Biochemist: The target is bacterial riboflavin kinase: MKFSAHVISGTGKGKKLGFPTLNLEMSEVPEIEEGVYSCFARLGKGGIRVPAVMHFGSRPTLGTEPSCEVHILDHKIALPPQYLTVELADKIRDIRDFGTSEKLAEQLGKDTEAARAMLCVSC

The starting binder is a nanobody, numbered sequentially along its chain: QVQLQESGGGLVQAGGSLRLSCAASGSSFRILRMGWYRQAPGKEREFVAGINLVGTTKYADSVKGRFTISRDNAKNTVYLQMNSLKPEDTAVYYCAVRDNSNLGGLRFDEGSFQYWGQGTQVTVSS

Here is the predicted structure of the unmutated complex.
Amino acid sequence: MKFSAHVISGTGKGKKLGFPTLNLEMSEVPEIEEGVYSCFARLGKGGIRVPAVMHFGSRPTLGTEPSCEVHILDHKIALPPQYLTVELADKIRDIRDFGTSEKLAEQLGKDTEAARAMLCVSC
Amino acid sequence: QVQLQESGGGLVQAGGSLRLSCAASGSSFRILRMGWYRQAPGKEREFVAGINLVGTTKYADSVKGRFTISRDNAKNTVYLQMNSLKPEDTAVYYCAVRDNSNLGGLRFDEGSFQYWGQGTQVTVSS
Repeated sequence: MKFSAHVISGTGKGKKLGFPTLNLEMSEVPEIEEGVYSCFARLGKGGIRVPAVMHFGSRPTLGTEPSCEVHILDHKIALPPQYLTVELADKIRDIRDFGTSEKLAEQLGKDTEAARAMLCVSC
Repeated sequence: QVQLQESGGGLVQAGGSLRLSCAASGSSFRILRMGWYRQAPGKEREFVAGINLVGTTKYADSVKGRFTISRDNAKNTVYLQMNSLKPEDTAVYYCAVRDNSNLGGLRFDEGSFQYWGQGTQVTVSS
């Protein structure tokens, strides 16, 4: 499944955990189950296609409202693009409450490694 | 091309158990999803259970609590442990896989799988 959505302002909470994210306009995300997904993201029109992790839903550990957030792997983004094109690969896990932000950060690291494996980043 | 070798089917009495296996070979790509479908005579093929590379599972409502899917990533092999079998579980069971060479849909529907086994018969007698 492939879709495009505009990048909007977020809360910045992922960045504080070491996993900065690009927030997507929720009305432009297709009807899919909430969860954490491996994906490729294209940064704007004609931009590079990079491996990523998409979080679609709430973050109960942080008490946030539902959102769609994309964490880019292994790349630094100087300026956020106006939109992303997302190509979903597979679901990593369901949304869960990890109790503490520290345990959530540990799980975000595991999600990154799951995405590398699924996307064959080193192939 | 990926080749799928299914085993474990057969005849069993109601209440009994069977364990299906399916080994995938010949892929140059990482196997992302593995699953089981079944087709009874005169019916459409239906989803039974699926599992992805990191162990995330899905089950059809009709088999939840009775069937368990698992996989061995080192052997590229998926298993279906079928307990408390009923006559309505009688069908040909098909193994299906998807590798990461083509990113398909996210649902466990037939369109998201690239490779299919020949099927193994499971017959549950009353």

Structural biologist: All structures and binding outcomes here are computed, not measured.

Biochemist: With Asn100Ser in CDR3, does the binder attach better?

Structural biologist: No, it is predicted to attach about as before. Asn100 hydrogen-bonds to the backbone of target Met118, whereas the shorter serine only grazes that residue, so the bond seems to contribute little. The starting design remains the incumbent, our best so far.

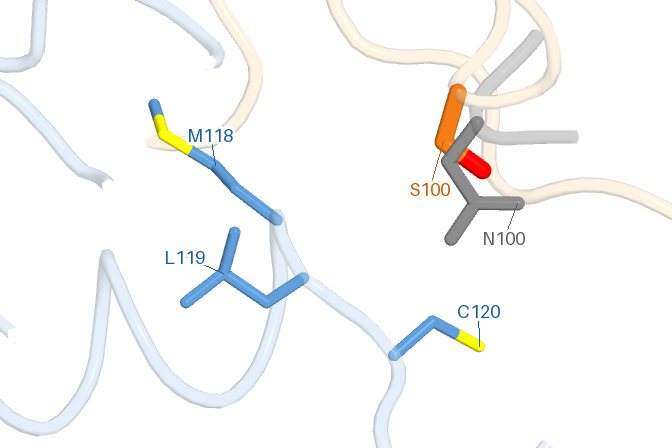
Asn100Ser near target Met118, Leu119 and Cys120, with the old side chain gray, the new one orange and target residues blue. The close-ups each come from a single predicted structure, whose polar contacts are dashed; the discussion ignores those that don't recur across predictions.

Biochemist: How does affinity change with Asn52Met in CDR2?

Structural biologist: Predicted affinity falls. Asn52 rests against target Asp90 and hydrogen-bonds to the backbone of Lys91. Methionine's side chain cannot donate such a bond, a possible cause, though the variant has no reliable pose to inspect.

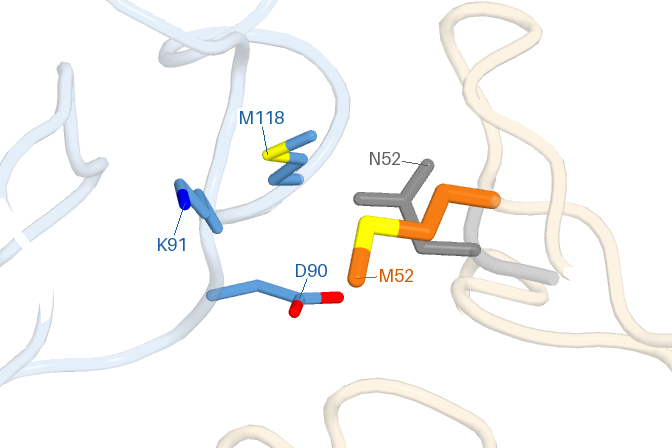
Asn52Met with target Asp90, Lys91 and Met118.

Biochemist: Is Asn100Thr, back in CDR3, an improvement?

Structural biologist: No, modelled binding is neither better nor worse. Threonine gives up the backbone bond to target Met118 and only brushes Met118 and Cys120. Again the bond looks dispensable, but Asn100 stays.

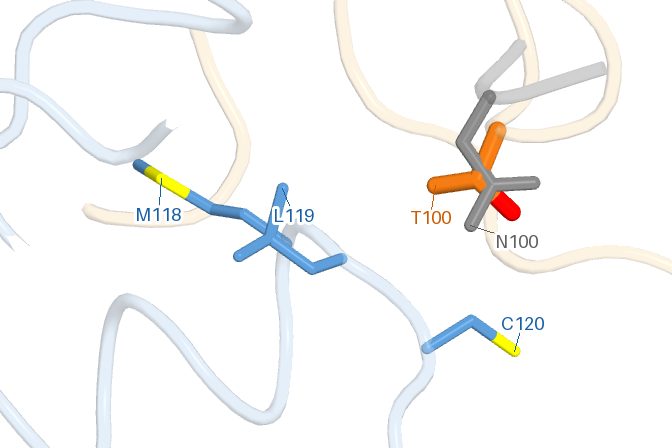
Asn100Thr with target Met118, Leu119 and Cys120.

Biochemist: Does Lys58Trp in CDR2 make the binder less effective?

Structural biologist: No, it is predicted to be more effective, and this becomes the incumbent. Lysine's salt bridge to target Glu33 gives way to light contact between tryptophan and target Asp90 and Lys91. Binder Asn52 gains a hydrogen bond to Asp90, while Asn100 loses its bond to target Met118. The ring's own contacts hardly explain the gain, which may be indirect.

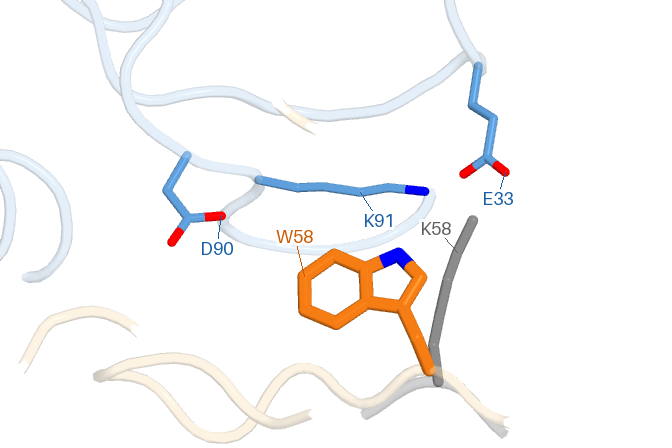
Lys58Trp with target Glu33, Asp90 and Lys91.

Biochemist: Does the binder attach better after Arg33Tyr in CDR1?

Structural biologist: No, it is expected to attach far less well. Arg33 forms a salt bridge with target Asp90, which neutral tyrosine cannot replace. That loss probably matters, although the variant cannot be placed with confidence.

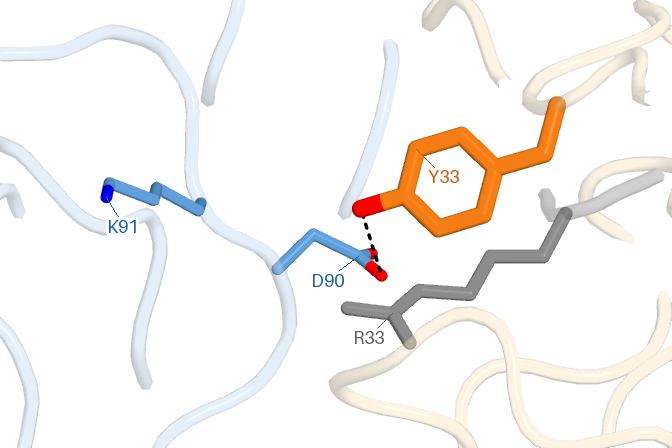
Arg33Tyr with target Asp90 and Lys91.

Biochemist: What happens to affinity with Val54Tyr in CDR2?

Structural biologist: Predicted affinity falls sharply. Val54 nestles against Ala114 and Met118, a nonpolar patch on a target helix. No dependable pose emerges for tyrosine, whose ring may be too large for that space.

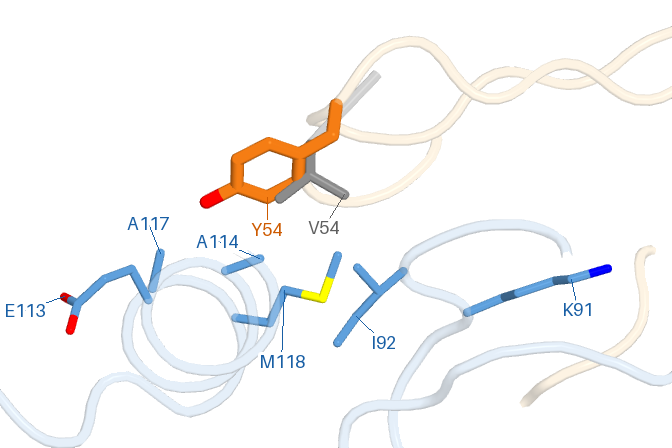
Val54Tyr with target Ile92, Ala114, Ala117 and Met118.

Biochemist: Does Arg33Ala improve binding?

Structural biologist: No, it is a predicted regression. Alanine loses the salt bridge to target Asp90 and finds no lasting partner. Binder Asn52 also loses its contacts with Asp90, and Leu103 its packing against target Phe40, suggesting that the arginine steadies the wider interface.

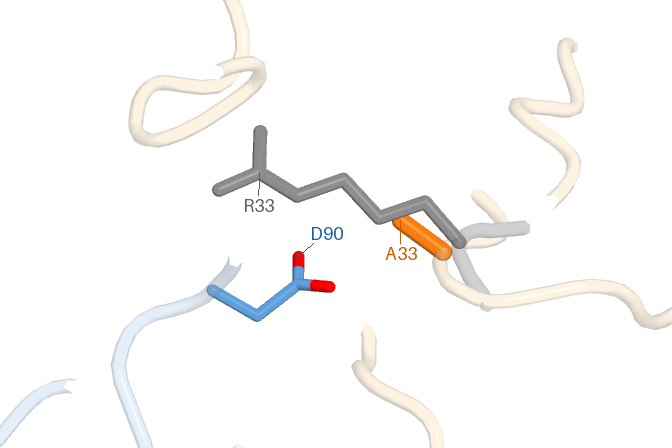
Arg33Ala with target Asp90.

Biochemist: Does Leu103Ile in CDR3 weaken the binder?

Structural biologist: No, computed binding strengthens, and the substitution joins Trp58 in the incumbent. Leucine lies against target Phe40 and Ala89, while isoleucine keeps Phe40 and trades Ala89 for Leu119 on the helix. Branching closer to the backbone may fit this hydrophobic surface better.

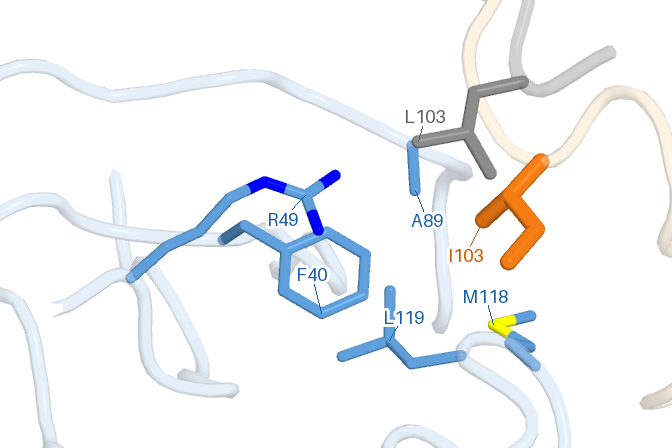
Leu103Ile with target Phe40, Ala89 and Leu119.

Biochemist: With Arg33Gly, is attachment any better?

Structural biologist: No, it is predicted to be worse. Glycine makes no stable target contact, and the salt bridge to target Asp90 goes. Binder Arg98 forms its own bridge to Asp90, but apparently cannot make up for Arg33.

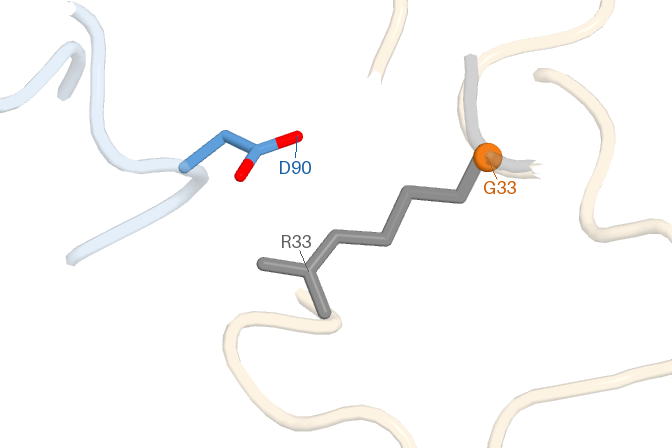
Arg33Gly with target Asp90.

Biochemist: Describe the change in affinity from Gly104Tyr in CDR3.

Structural biologist: Predicted affinity drops steeply. Glycine only skims target Leu88 and Ala89, whereas tyrosine hydrogen-bonds to target Arg49 and packs against it and Glu87. But the binder shifts. Its Arg98 gains a bond to the backbone of target Ala89, while Arg30 and Asn100 come away from target Cys120 and Asn52 loses its bond to target Asp90. Making room for the ring seems to cost more than the new contacts return.

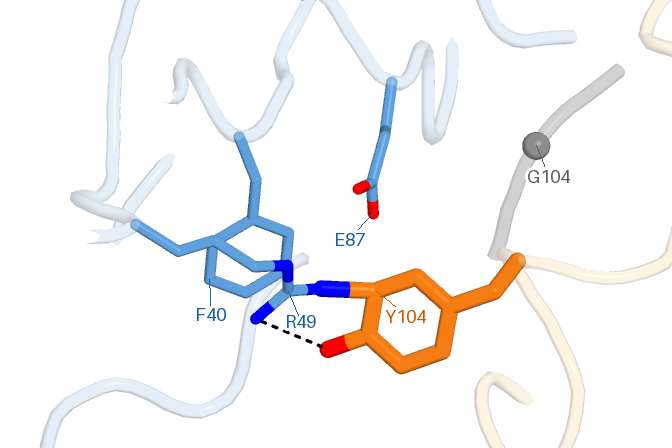
Gly104Tyr with target Phe40, Arg49 and Glu87, the old binder laid onto the new pose.

Biochemist: Does Leu53Phe in CDR2 represent an improvement?

Structural biologist: Yes, a large predicted improvement, carried forward with Trp58 and Ile103. Leucine contacts target Ala117 and Met118, and phenylalanine only Ala117, but the binder settles differently. Its Leu32 now packs against target Ala89 and Asp90, and its Arg33 against Asp90. Meanwhile binder Arg30 leaves target Cys120, and Asn52 leaves Asp90. The benefit plausibly comes from this reseating more than from the ring's own contact.

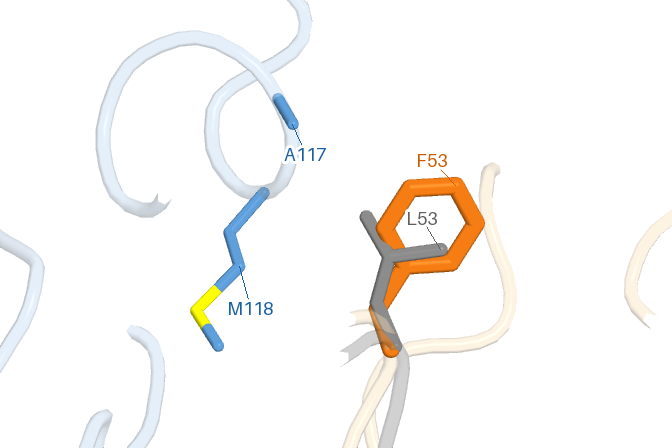
Leu53Phe with target Ala117 and Met118.

Biochemist: Is the binder less effective with Phe108Trp in CDR3?

Structural biologist: Yes, less effective in the prediction. Phe108 sits among target Met1, Tyr37, Leu88, Ala89 and Asp90, but tryptophan holds no consistent contact, perhaps because its larger ring does not fit. Binder Leu32 also loses target Asp90, and binder Asn52 loses target Ile92 and Met118.

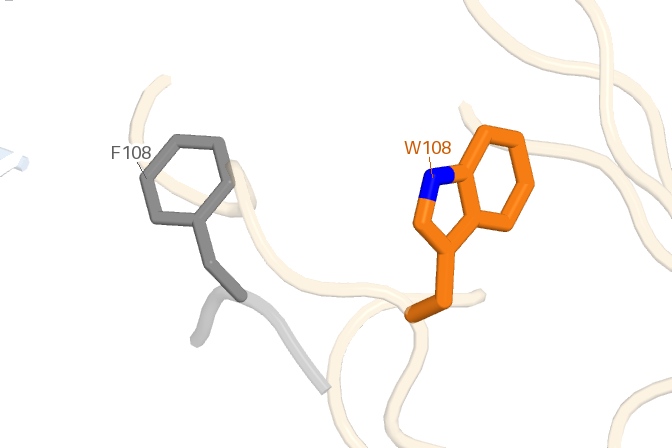
Phe108Trp, the old binder laid onto the new pose, with no target residue near enough to draw.

Biochemist: Does Leu32Glu in CDR1 help the binder attach?

Structural biologist: No, modelled attachment is far poorer. Leu32 lies against target Ala89, Asp90 and Met118. The variant's pose is uncertain, but a carboxylate would presumably be unwelcome beside nonpolar side chains and the negative Asp90.

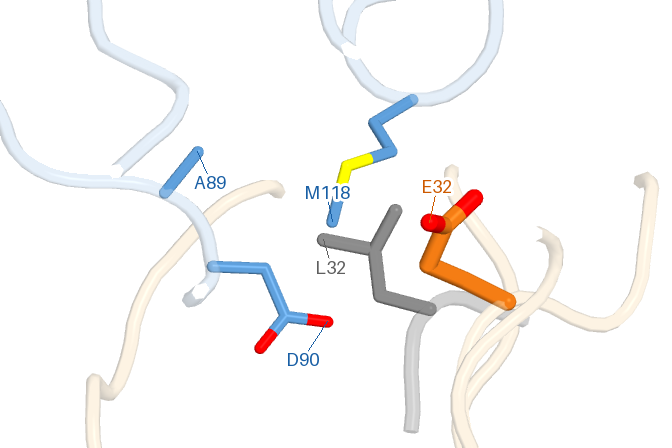
Leu32Glu with target Ala89, Asp90 and Met118.

Biochemist: What does Trp58Asp do to affinity?

Structural biologist: Predicted affinity falls a long way. In the current incumbent, Trp58 leans on target Lys91 and hydrogen-bonds to Asp94. Aspartate keeps neither contact, probably because it is short and shares Asp94's charge. Binder Leu32, Asn52 and Thr56 also lose contacts with target Asp90, Ile92 and Arg93, respectively.

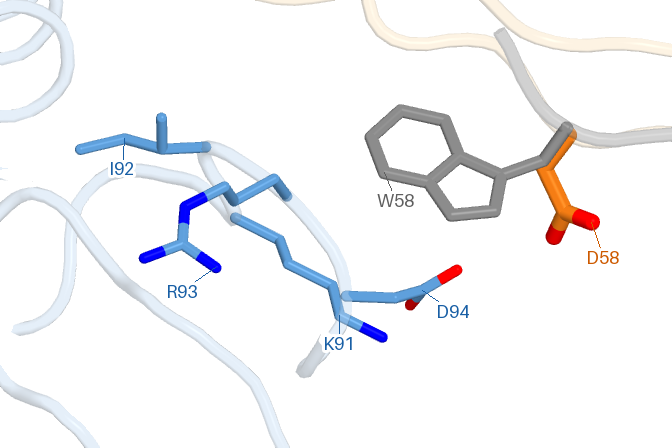
Trp58Asp with target Lys91, Ile92, Arg93 and Asp94.

Biochemist: Is the Asn52Tyr design an improvement?

Structural biologist: No, it is a large computed regression. Asn52 now hydrogen-bonds to the backbone of target Lys91 and Ile92 and rests against Met118. Tyrosine, like methionine, yields no trustworthy pose, suggesting that this strand needs a compact polar partner.

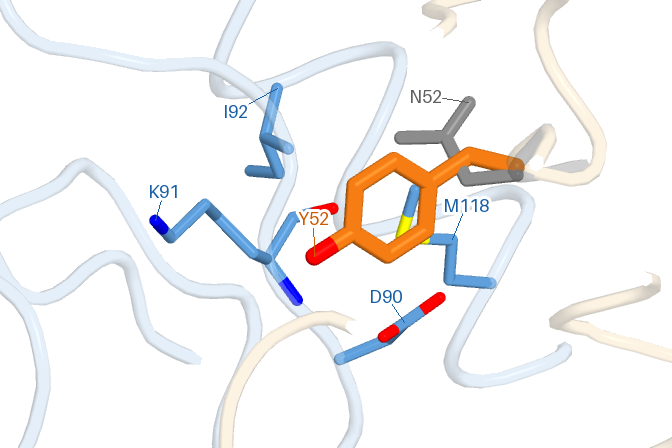
Asn52Tyr laid onto the earlier design's pose, with target Asp90, Lys91, Ile92 and Met118.

Biochemist: Does Val54Lys render the binder less effective?

Structural biologist: Yes, it is predicted to be much less effective. Valine covers target Ala114 and Met118, and the lysine variant has no convincing placement. Both lysine and tyrosine are larger and more polar than valine, so this patch probably favors something small and hydrophobic.

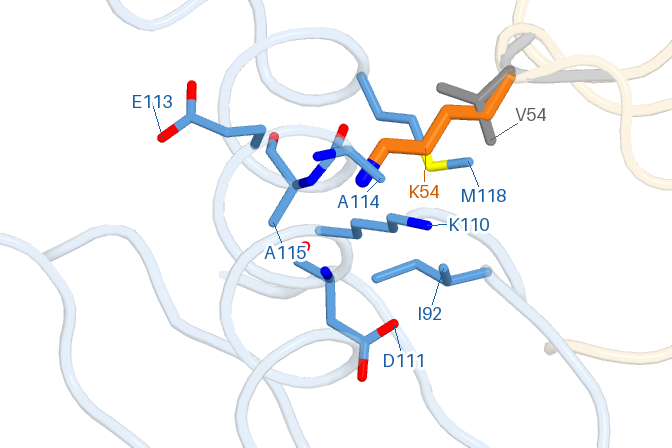
Val54Lys laid onto the earlier design's pose, with target Ile92, Ala114 and Met118.

Biochemist: After Arg30Leu in CDR1, does the binder attach better?

Structural biologist: No, it is expected to attach far less well. Arg30 hydrogen-bonds to the backbone of target Ala117, while leucine merely packs against that residue, and the pose moves. Binder Asn52 regains target Asp90 and binder Val54 reaches target Ile92, but Leu32 and Arg33 lose the packing that arrived with Phe53. The arginine's bond may hold the binder in the more favorable position.

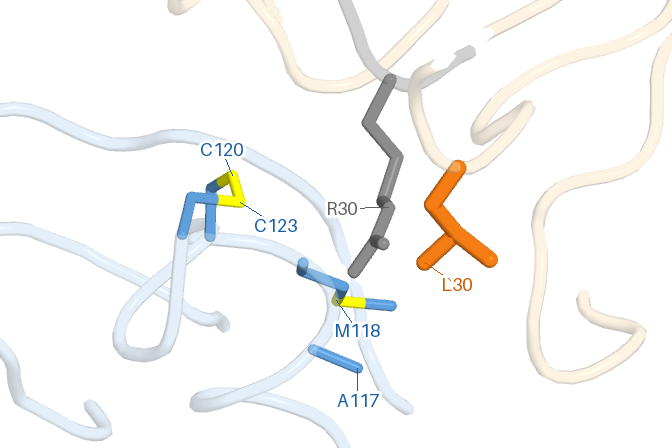
Arg30Leu with target Ala117, Met118, Cys120 and Cys123.

Biochemist: How does affinity respond to Gly104Glu?

Structural biologist: Predicted affinity falls heavily. In this incumbent, Gly104 makes backbone-to-backbone hydrogen bonds with target Met1, Lys2 and Leu88. Glutamate gives no reliable pose. Taken with tyrosine, it suggests that the loop needs glycine's small size or flexibility to approach so closely.

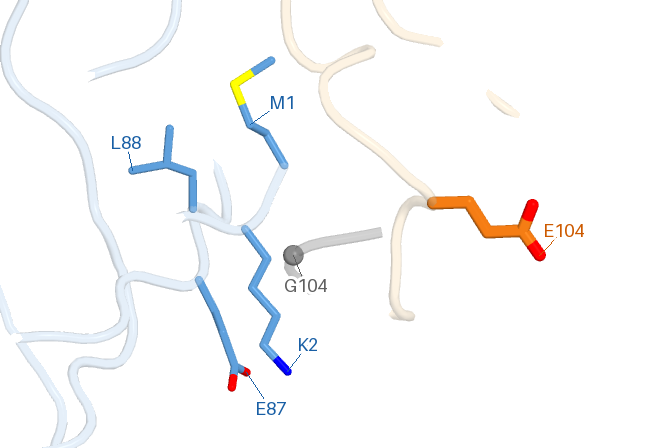
Gly104Glu laid onto the earlier design's pose, with target Met1, Lys2, Glu87 and Leu88.

Biochemist: Which design is best overall?

Structural biologist: The one combining Lys58Trp, Leu103Ile and Leu53Phe. It is predicted to bind far better than the start, and its interface is modelled with confidence.

Its sequence is: QVQLQESGGGLVQAGGSLRLSCAASGSSFRILRMGWYRQAPGKEREFVAGINFVGTTWYADSVKGRFTISRDNAKNTVYLQMNSLKPEDTAVYYCAVRDNSNIGGLRFDEGSFQYWGQGTQVTVSS

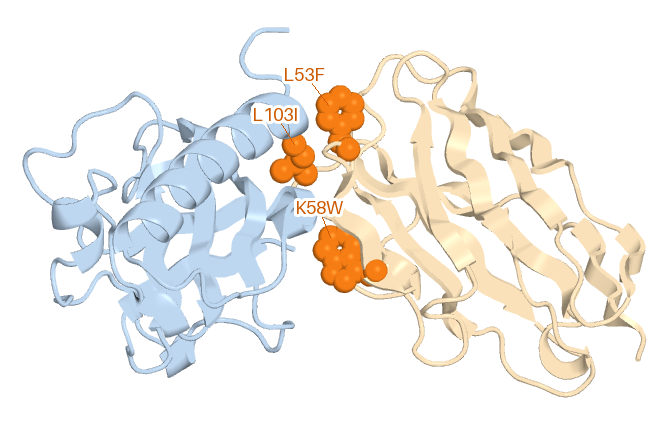
The whole final complex, target pale blue and binder pale orange, with side chains that differ from the start as orange spheres.

Biochemist: What does this target want from a binder?

Structural biologist: The predictions favor a binder that grips both the target strand around Asp90 and the helix bearing Ala114, Ala117 and Met118. Along the strand, they favor binder Arg33 for its salt bridge, a compact Asn52 for backbone hydrogen bonds, tryptophan at 58 and phenylalanine at 108. Toward the helix, they favor a hydrogen-bonding Arg30, an aromatic Phe53 and a small nonpolar Val54, with hydrophobic Leu32 spanning both surfaces. In CDR3, Ile103 suits target Phe40, and Gly104 appears to let the backbones meet. Binder position 100 is more forgiving, accepting serine or threonine.

They disfavor removing the arginine at binder position 30 or 33, placing an acid at 32 or 58, and enlarging 52, 54, 104 or 108. The predicted gains come from hydrophobic or aromatic substitutions that leave those anchors in place, and each is best judged by how the whole binder sits, since a side chain can gain contacts while the design loses ground.